User: The target is the HTH hxlR-type domain-containing protein from Actinomycetes.

Target sequence: MTSGTPIPRECSIADALSVLGERWTFLAIREMVYGAHRFEQIAGFTGATRDILAERLRKLEEHGVVERRQYSARPPRFEYHLTESGQQLLPVLMALATWGHNWASGPVVPRGFLHECGNPLQIDYSCHACGLPVRAEGIEPMPDEPA

Starting minibinder: GEEELALKFALLQDVFSEKEYAAIAEAMRAGEEAREALAEYLREKYGPSADEKIELLSNEEFIKYFLEVYDEEQ

Here is the predicted structure of the unmutated complex.
Amino acid sequence: MTSGTPIPRECSIADALSVLGERWTFLAIREMVYGAHRFEQIAGFTGATRDILAERLRKLEEHGVVERRQYSARPPRFEYHLTESGQQLLPVLMALATWGHNWASGPVVPRGFLHECGNPLQIDYSCHACGLPVRAEGIEPMPDEPA
Amino acid sequence: GEEELALKFALLQDVFSEKEYAAIAEAMRAGEEAREALAEYLREKYGPSADEKIELLSNEEFIKYFLEVYDEEQ
């Protein structure tokens, strides 16, 4: 039907990037995974400027990835915590780290991550429906849905 | 409501340094000219990302809340 001039695709990746695709965003999420919940901690460990970090956290909160939890009434002070949807980004964060470790690091490769089993973390992907490994030659786009 | 004001107060404390936080309180007391001068400084330092926060410097309800909390903290 749309064989004429191409138009931008509707895409869940693009939707995710609209929330997550800015500089510092995944690093802020990383710090909350590591248990840093106060603004000063997150700013210090990411190296983001305060105004940029505040904007990233506000956007994450707006999209339901992060929530603020008050820990002081007067003065009012808040911690930043991952919501349930934000916690589902942990596997995504680890996949980025694995790819970065293997393909993007410079000549001196940073240490990766350790899994609780005691081994260096490596992430494999399997199809939920059948349990078989996800491979490029085993995937094709779904056909367009009729209107 | 007071919950919305508390979130805005905390956001200012998160973003601005202790020195800037004190300067905001001083400017809010000193009046519109001082608030506008502070707004220009913040806009130059932080750029367009400061605009939302600068609008709070002219919100009378927020100003009263801010000064009340700041004074209690002192």

Reply: All structures and outcomes here are computed predictions, not measurements.

User: What does Ala6→Pro + Glu68→Lys do to the binder in the first round?

Reply: Ala6 is in helix 1 and Glu68 in helix 5, with no assignable contacts because the starting design has no reliable placement on the target. The variant ranks worse and is also unplaced. Proline may disturb helix 1, but the edits are not tested separately.

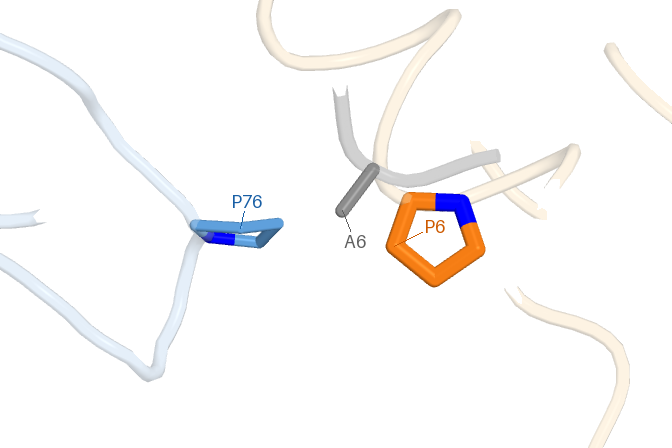
Ala6→Pro is shown with target Pro76, with the old side chain gray, the new one orange and the target blue. Throughout, dashed lines are the polar contacts of just the one model drawn; the text follows the consensus of the predictions, so the two can differ.

User: What about Leu7→Glu + Phe9→Tyr + Gln13→Leu?

Reply: All three lie in helix 1, without known partners. Predicted binding is essentially unchanged, and there is still no dependable interface to interpret. The start remains the incumbent, the best design so far.

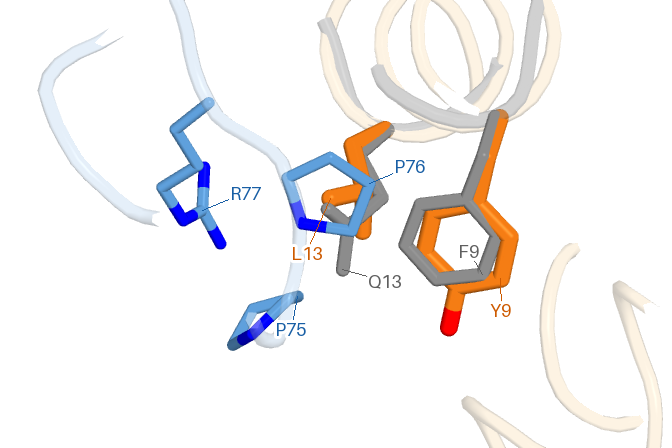
Gln13→Leu + Phe9→Tyr is shown with target Pro75, Pro76 and Arg77.

User: And Asp14→Leu + Glu72→Val?

Reply: These acidic residues, in helices 1 and 5, have no established contacts either. Making them hydrophobic reduces predicted binding, so the incumbent stays. No trustworthy contacts explain why.

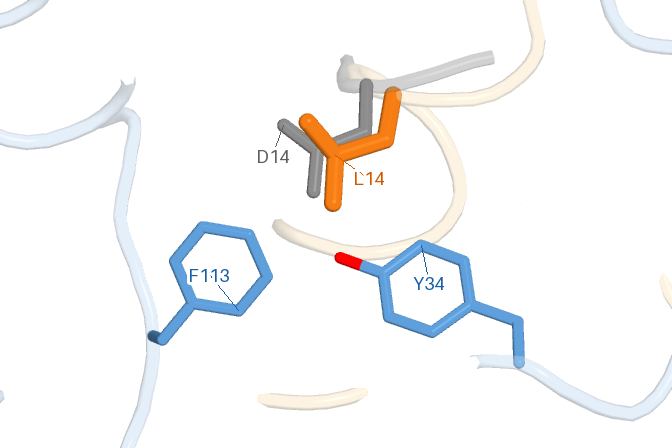
Asp14→Leu appears with target Tyr34 and Phe113, the old binder overlaid on the new pose.

User: How does Gln13→Trp + Asp14→Glu fare?

Reply: Neither helix 1 residue has a defined partner beforehand. Predicted binding is improved, and this becomes the incumbent, now with a credible placement. Binder Trp13 rests against target Arg77, while binder Glu14 lies against target Phe39 and Tyr80 and hydrogen-bonds to the latter. Both also form hydrogen bonds with target Arg50 that involve backbone atoms. The broad indole and longer acidic side chain plausibly seat the helix, though neither can be credited alone.

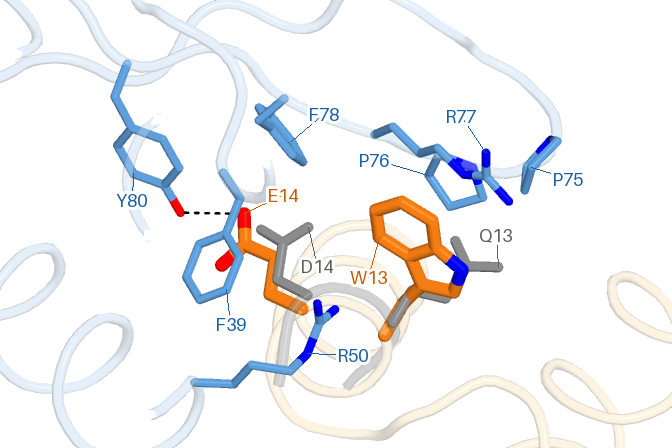
Gln13→Trp + Asp14→Glu is shown with target residues including Phe39, Arg50, Arg77 and Tyr80.

User: What happens with Leu11→Ile + Glu68→Trp + Glu72→Asp?

Reply: Leu11, in helix 1, grazes target Arg68 and Tyr80, and both binder glutamates form salt bridges with target Arg74. The variant ranks far worse and is set aside. Its placement becomes uncertain, perhaps because removing one acid and shortening the other undermines the pairing with Arg74.

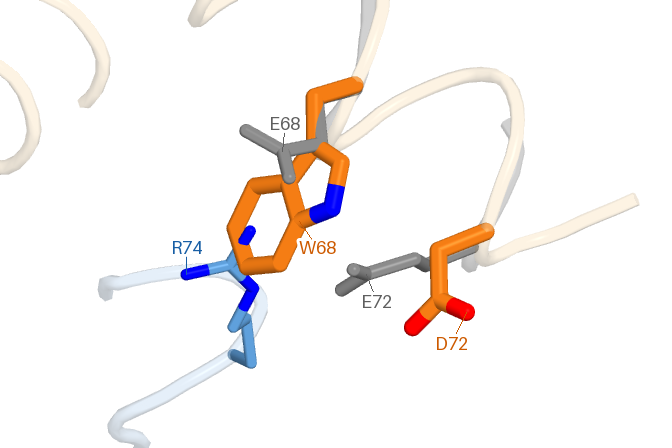
Glu68→Trp + Glu72→Asp is overlaid on the earlier pose beside target Arg74.

User: And Glu2→Asp + Val15→Ile + Glu68→Lys?

Reply: Glu2 in helix 1 and Glu68 both pair with target Arg74, while Val15 in helix 1 touches target Asp51. Predicted binding is sharply reduced, leaving no reliable interface. Lysine could repel the arginine, and aspartate may fall short of it.

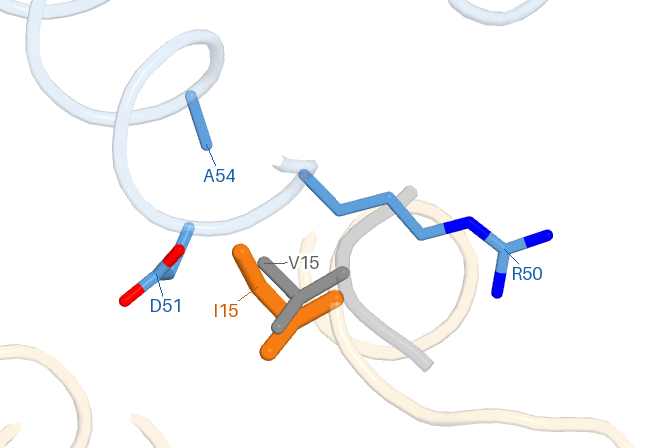
Val15→Ile is shown with target Arg50, Asp51 and Ala54.

User: What does Phe16→Met + Val69→Ala do?

Reply: Phe16, in a loop, brushes target Arg50, and Val69 in helix 5 sits against target Arg74 and Pro75. This design is predicted to bind much more weakly and has no settled position. Alanine may leave a gap, or the lost ring may have supported the binder's fold.

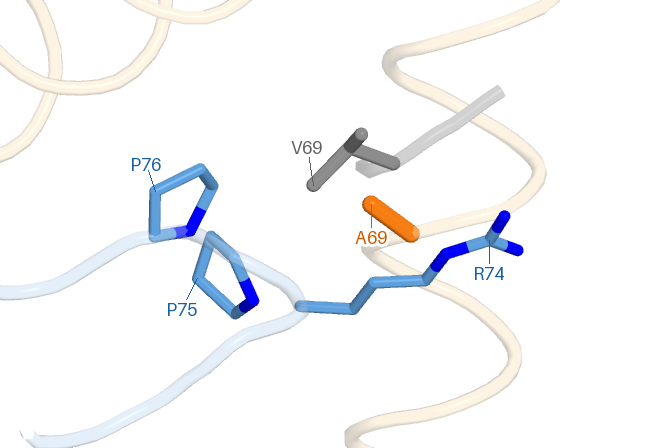
Val69→Ala is shown with target Arg74, Pro75 and Pro76.

User: How about Leu7→Glu + Tyr65→Phe?

Reply: Leu7 nestles against target Arg68 and Phe78, while Tyr65 in helix 5 skims target Arg74 and Pro76. The pair ranks far worse, with no dependable placement. Burying a charge against target Phe78 is a plausible cost, though losing the tyrosine hydroxyl may also matter.

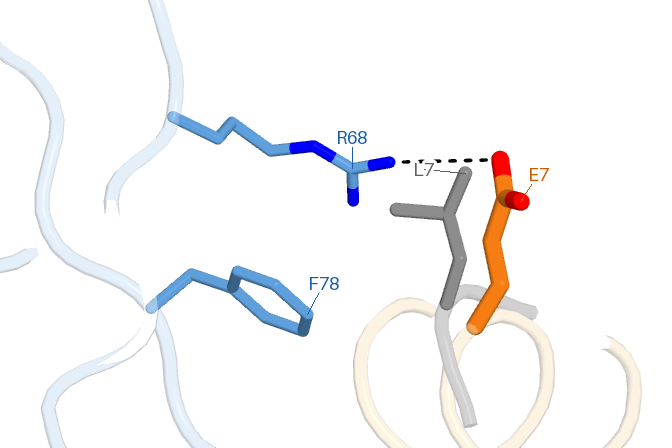
Leu7→Glu is shown with target Arg68 and Phe78.

User: And Val15→Phe + Asn59→Asp?

Reply: Val15 touches target Asp51, and the loop residue Asn59 has no consistent partner. Predicted binding is greatly improved, making this the incumbent. Binder Phe15 spreads over target Asp51, Ala54 and Glu55, with a hydrogen bond between its backbone and that of Asp51. Binder Phe16 gains a backbone hydrogen bond with target Arg50, and target Glu55 now meets binder Ser49 and forms a salt bridge with binder Lys53. The larger ring probably fits this target helix better, although Asp59 could contribute without steady contact.

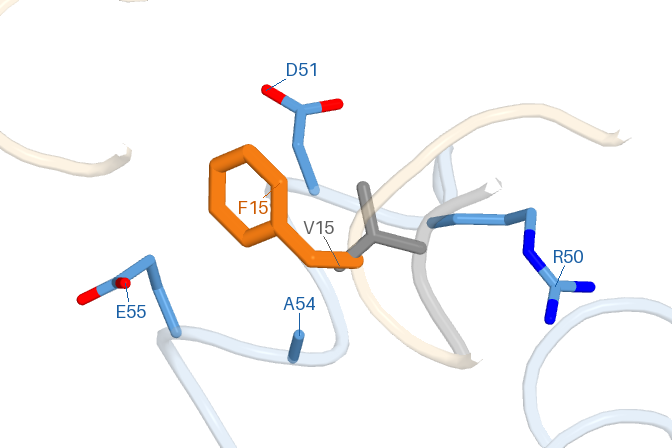
Val15→Phe is shown with target Arg50, Asp51, Ala54 and Glu55.

User: What comes of Glu52→Gln + Tyr65→Val?

Reply: Glu52 in helix 4 forms a salt bridge with target Arg58, and Tyr65 still skims target Arg74 and Pro76. The variant ranks far worse and cannot be placed reliably. Neutral glutamine gives up the charge pairing, while valine may leave a cavity where the ring was.

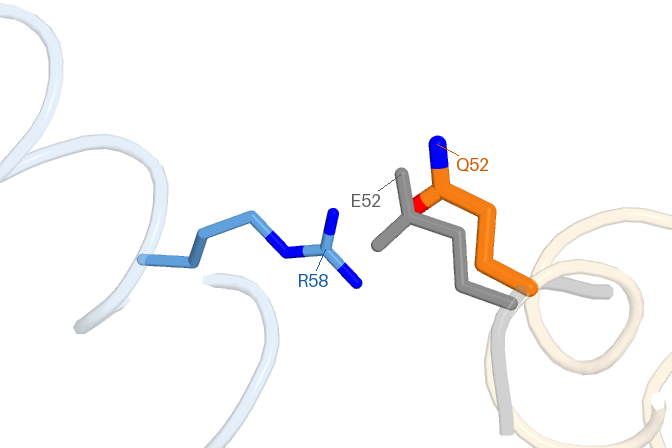
Glu52→Gln is overlaid on the earlier pose beside target Arg58.

User: And Leu7→Val + Glu14→Pro + Phe15→Trp?

Reply: Leu7 contacts target Arg68 and Phe78; Glu14 engages target Phe39, Arg50 and Tyr80; Phe15 covers target Asp51, Ala54 and Glu55. Predicted binding is greatly reduced, and no clear interface survives. Proline cannot make glutamate's side-chain hydrogen bond and likely distorts the helix, but the two size changes could also hurt.

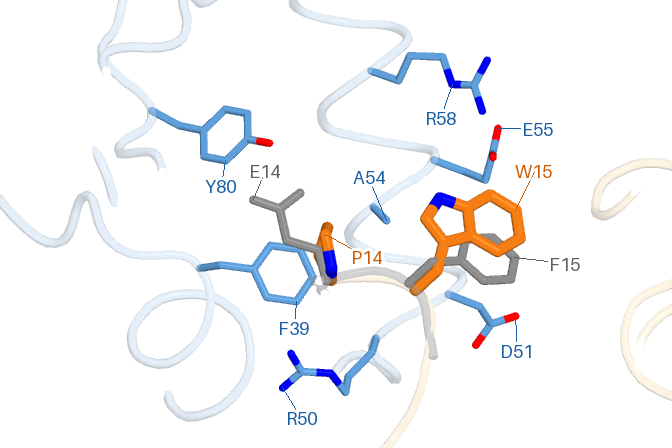
Glu14→Pro + Phe15→Trp is overlaid on the earlier pose with target residues including Phe39, Arg50, Asp51 and Tyr80.

User: What about Lys53→Pro + Tyr65→His + Val69→Pro?

Reply: Lys53 in helix 4 pairs with target Glu55 but sits near the similarly charged target Arg58. Tyr65 lightly meets target Arg74 and Pro76, and Val69 leans on target Pro75. This ranks far worse, so the incumbent holds. Its placement is unresolved, possibly because prolines disrupt helices 4 and 5.

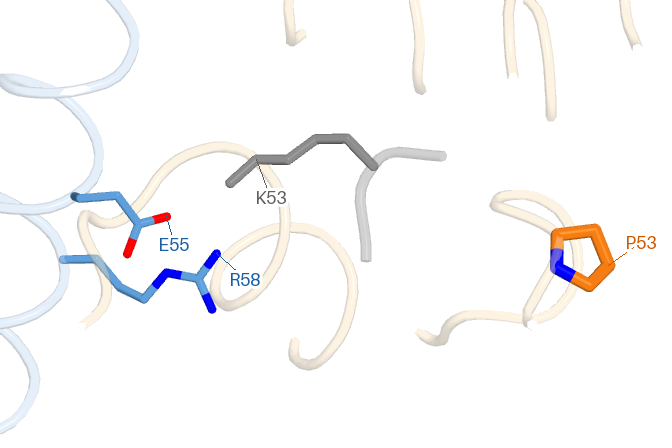
Lys53→Pro is overlaid on the earlier pose beside target Glu55 and Arg58.

User: How does Glu18→Ser + Lys53→Tyr + Ser58→Asn compare?

Reply: Glu18 in helix 2 and Ser58 in helix 4 make no lasting target contact, while Lys53 again lies by target Glu55 and Arg58. The variant is predicted to bind more tightly and becomes the incumbent. Binder Tyr53 only brushes target Arg58, and the other new residues find no steady partner. Relief of charge repulsion may help, but the contacts explain this poorly: the salt bridge to target Glu55 disappears, as does binder Phe15's backbone bond to target Asp51.

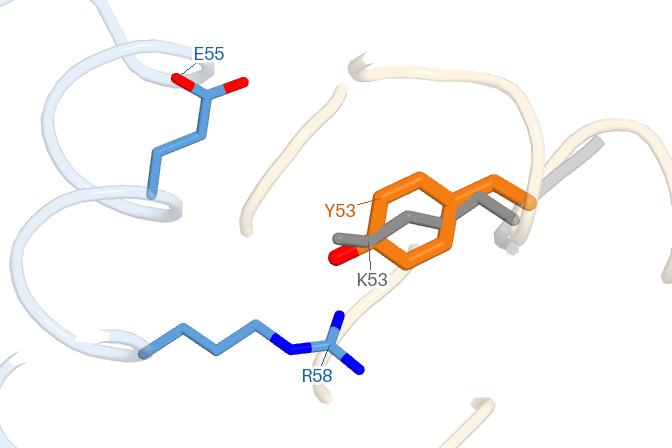
Lys53→Tyr is shown with target Glu55 and Arg58.

User: And Phe9→Glu + Ser49→Ala?

Reply: Phe9 lies across target Pro75 and Pro76, and Ser49 in helix 4 now hydrogen-bonds to target Glu55. Predicted binding is reduced. Binder Glu9 gains a salt bridge with target Arg77, but Ala49 has no steady partner and binder Leu11 loses contact with target Arg68. The new charge pair apparently cannot repay the lost packing and hydrogen bond.

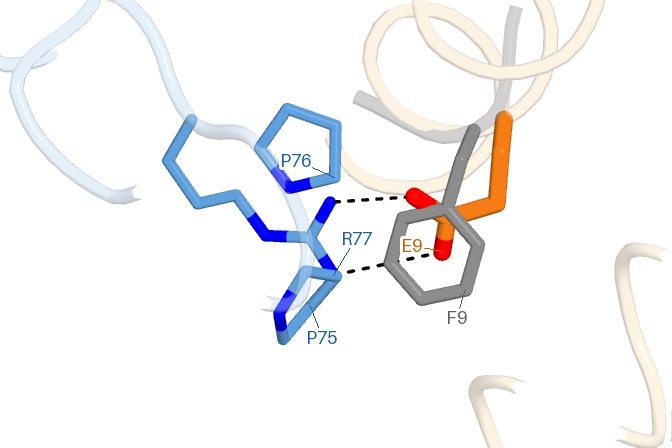
Phe9→Glu is shown with target Pro75, Pro76 and Arg77.

User: What does Ala10→Phe + Phe15→Arg do?

Reply: Ala10 in helix 1 tucks against target Pro76 and Phe78, and Phe15 covers target Asp51 and Ala54. The design ranks far worse. Binder Phe10 reaches target Arg68, Arg77, Phe78 and Tyr80, while binder Arg15 keeps only target Asp51. Binder Phe9, Leu11 and Trp13 lose contact with target Pro75, Arg68 and Glu40, respectively. Bulk at position 10 may push the helix out of place, and arginine may be a poor substitute for the ring.

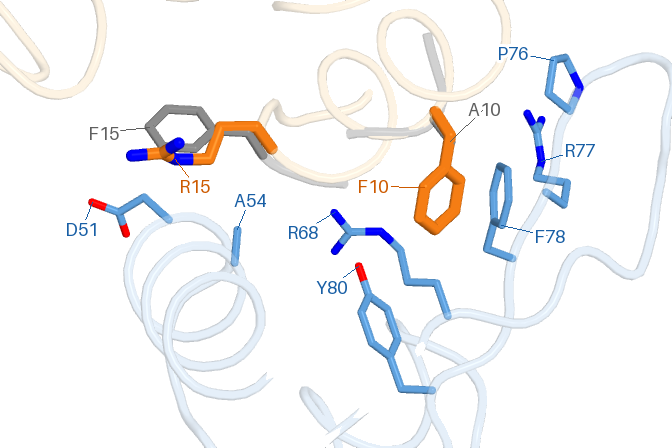
Ala10→Phe + Phe15→Arg is shown with target residues including Asp51, Ala54, Pro76 and Phe78.

User: And Phe9→Trp + Ala10→Leu + Glu73→Trp?

Reply: Phe9 contacts target Pro75 and Pro76, and Ala10 meets target Pro76 and Phe78. Glu73 in helix 5 touches target Pro75 and forms a salt bridge with target Arg77. Predicted binding is much reduced, with no convincing placement. Crowding and the lost charge pair are both plausible causes.

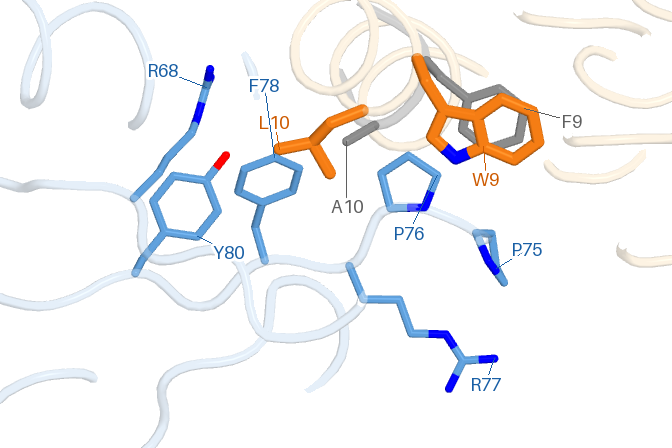
Phe9→Trp + Ala10→Leu is shown with target residues including Pro75, Pro76, Arg77 and Phe78.

User: Which design is best overall?

Reply: The incumbent from round thirteen ranks far better than the start and has a confidently predicted interface. It carries Gln13→Trp + Asp14→Glu + Val15→Phe + Glu18→Ser + Lys53→Tyr + Ser58→Asn + Asn59→Asp.

Final sequence: GEEELALKFALLWEFFSSKEYAAIAEAMRAGEEAREALAEYLREKYGPSADEYIELLNDEEFIKYFLEVYDEEQ

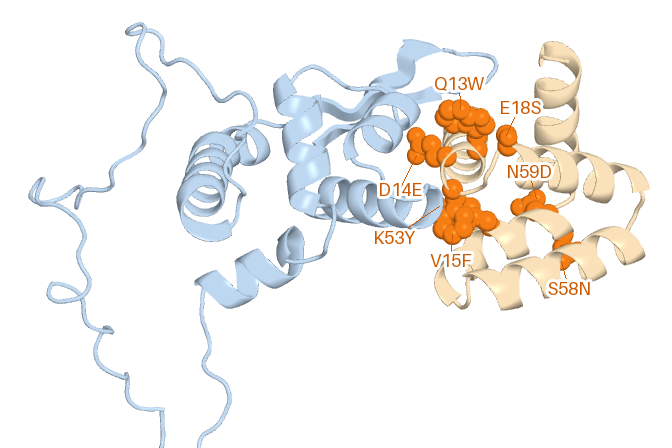
The final complex shows the target in pale blue, the binder in pale orange and side chains changed from the start as orange spheres.

User: What does this target want from a binder?

Reply: The predictions favor a closely fitted helix 1, with hydrophobic Leu7, aromatic Phe9 and small Ala6 and Ala10 against the patch formed by target Pro75, Pro76 and Phe78. Further along, they favor a broad Trp13 against target Glu40 and Arg77, a hydrogen-bonding Glu14 reaching target Tyr80, and a Phe15 ring over target Asp51 and Ala54. Backbone hydrogen bonds tie this stretch to target Arg50.

Around that center, they favor acidic binder residues facing arginines: Glu2, Glu68 and Glu72 for target Arg74, Glu73 for target Arg77, and Glu52 for target Arg58. Binder Tyr65 and Val69 help cover the target prolines, and binder Ser49 offers a hydroxyl to target Glu55.

Designs rank worse when they put prolines within helices, enlarge position 10, add charge at the hydrophobic contacts or remove those glutamates. Because every round combines edits, these preferences for individual positions remain inferences.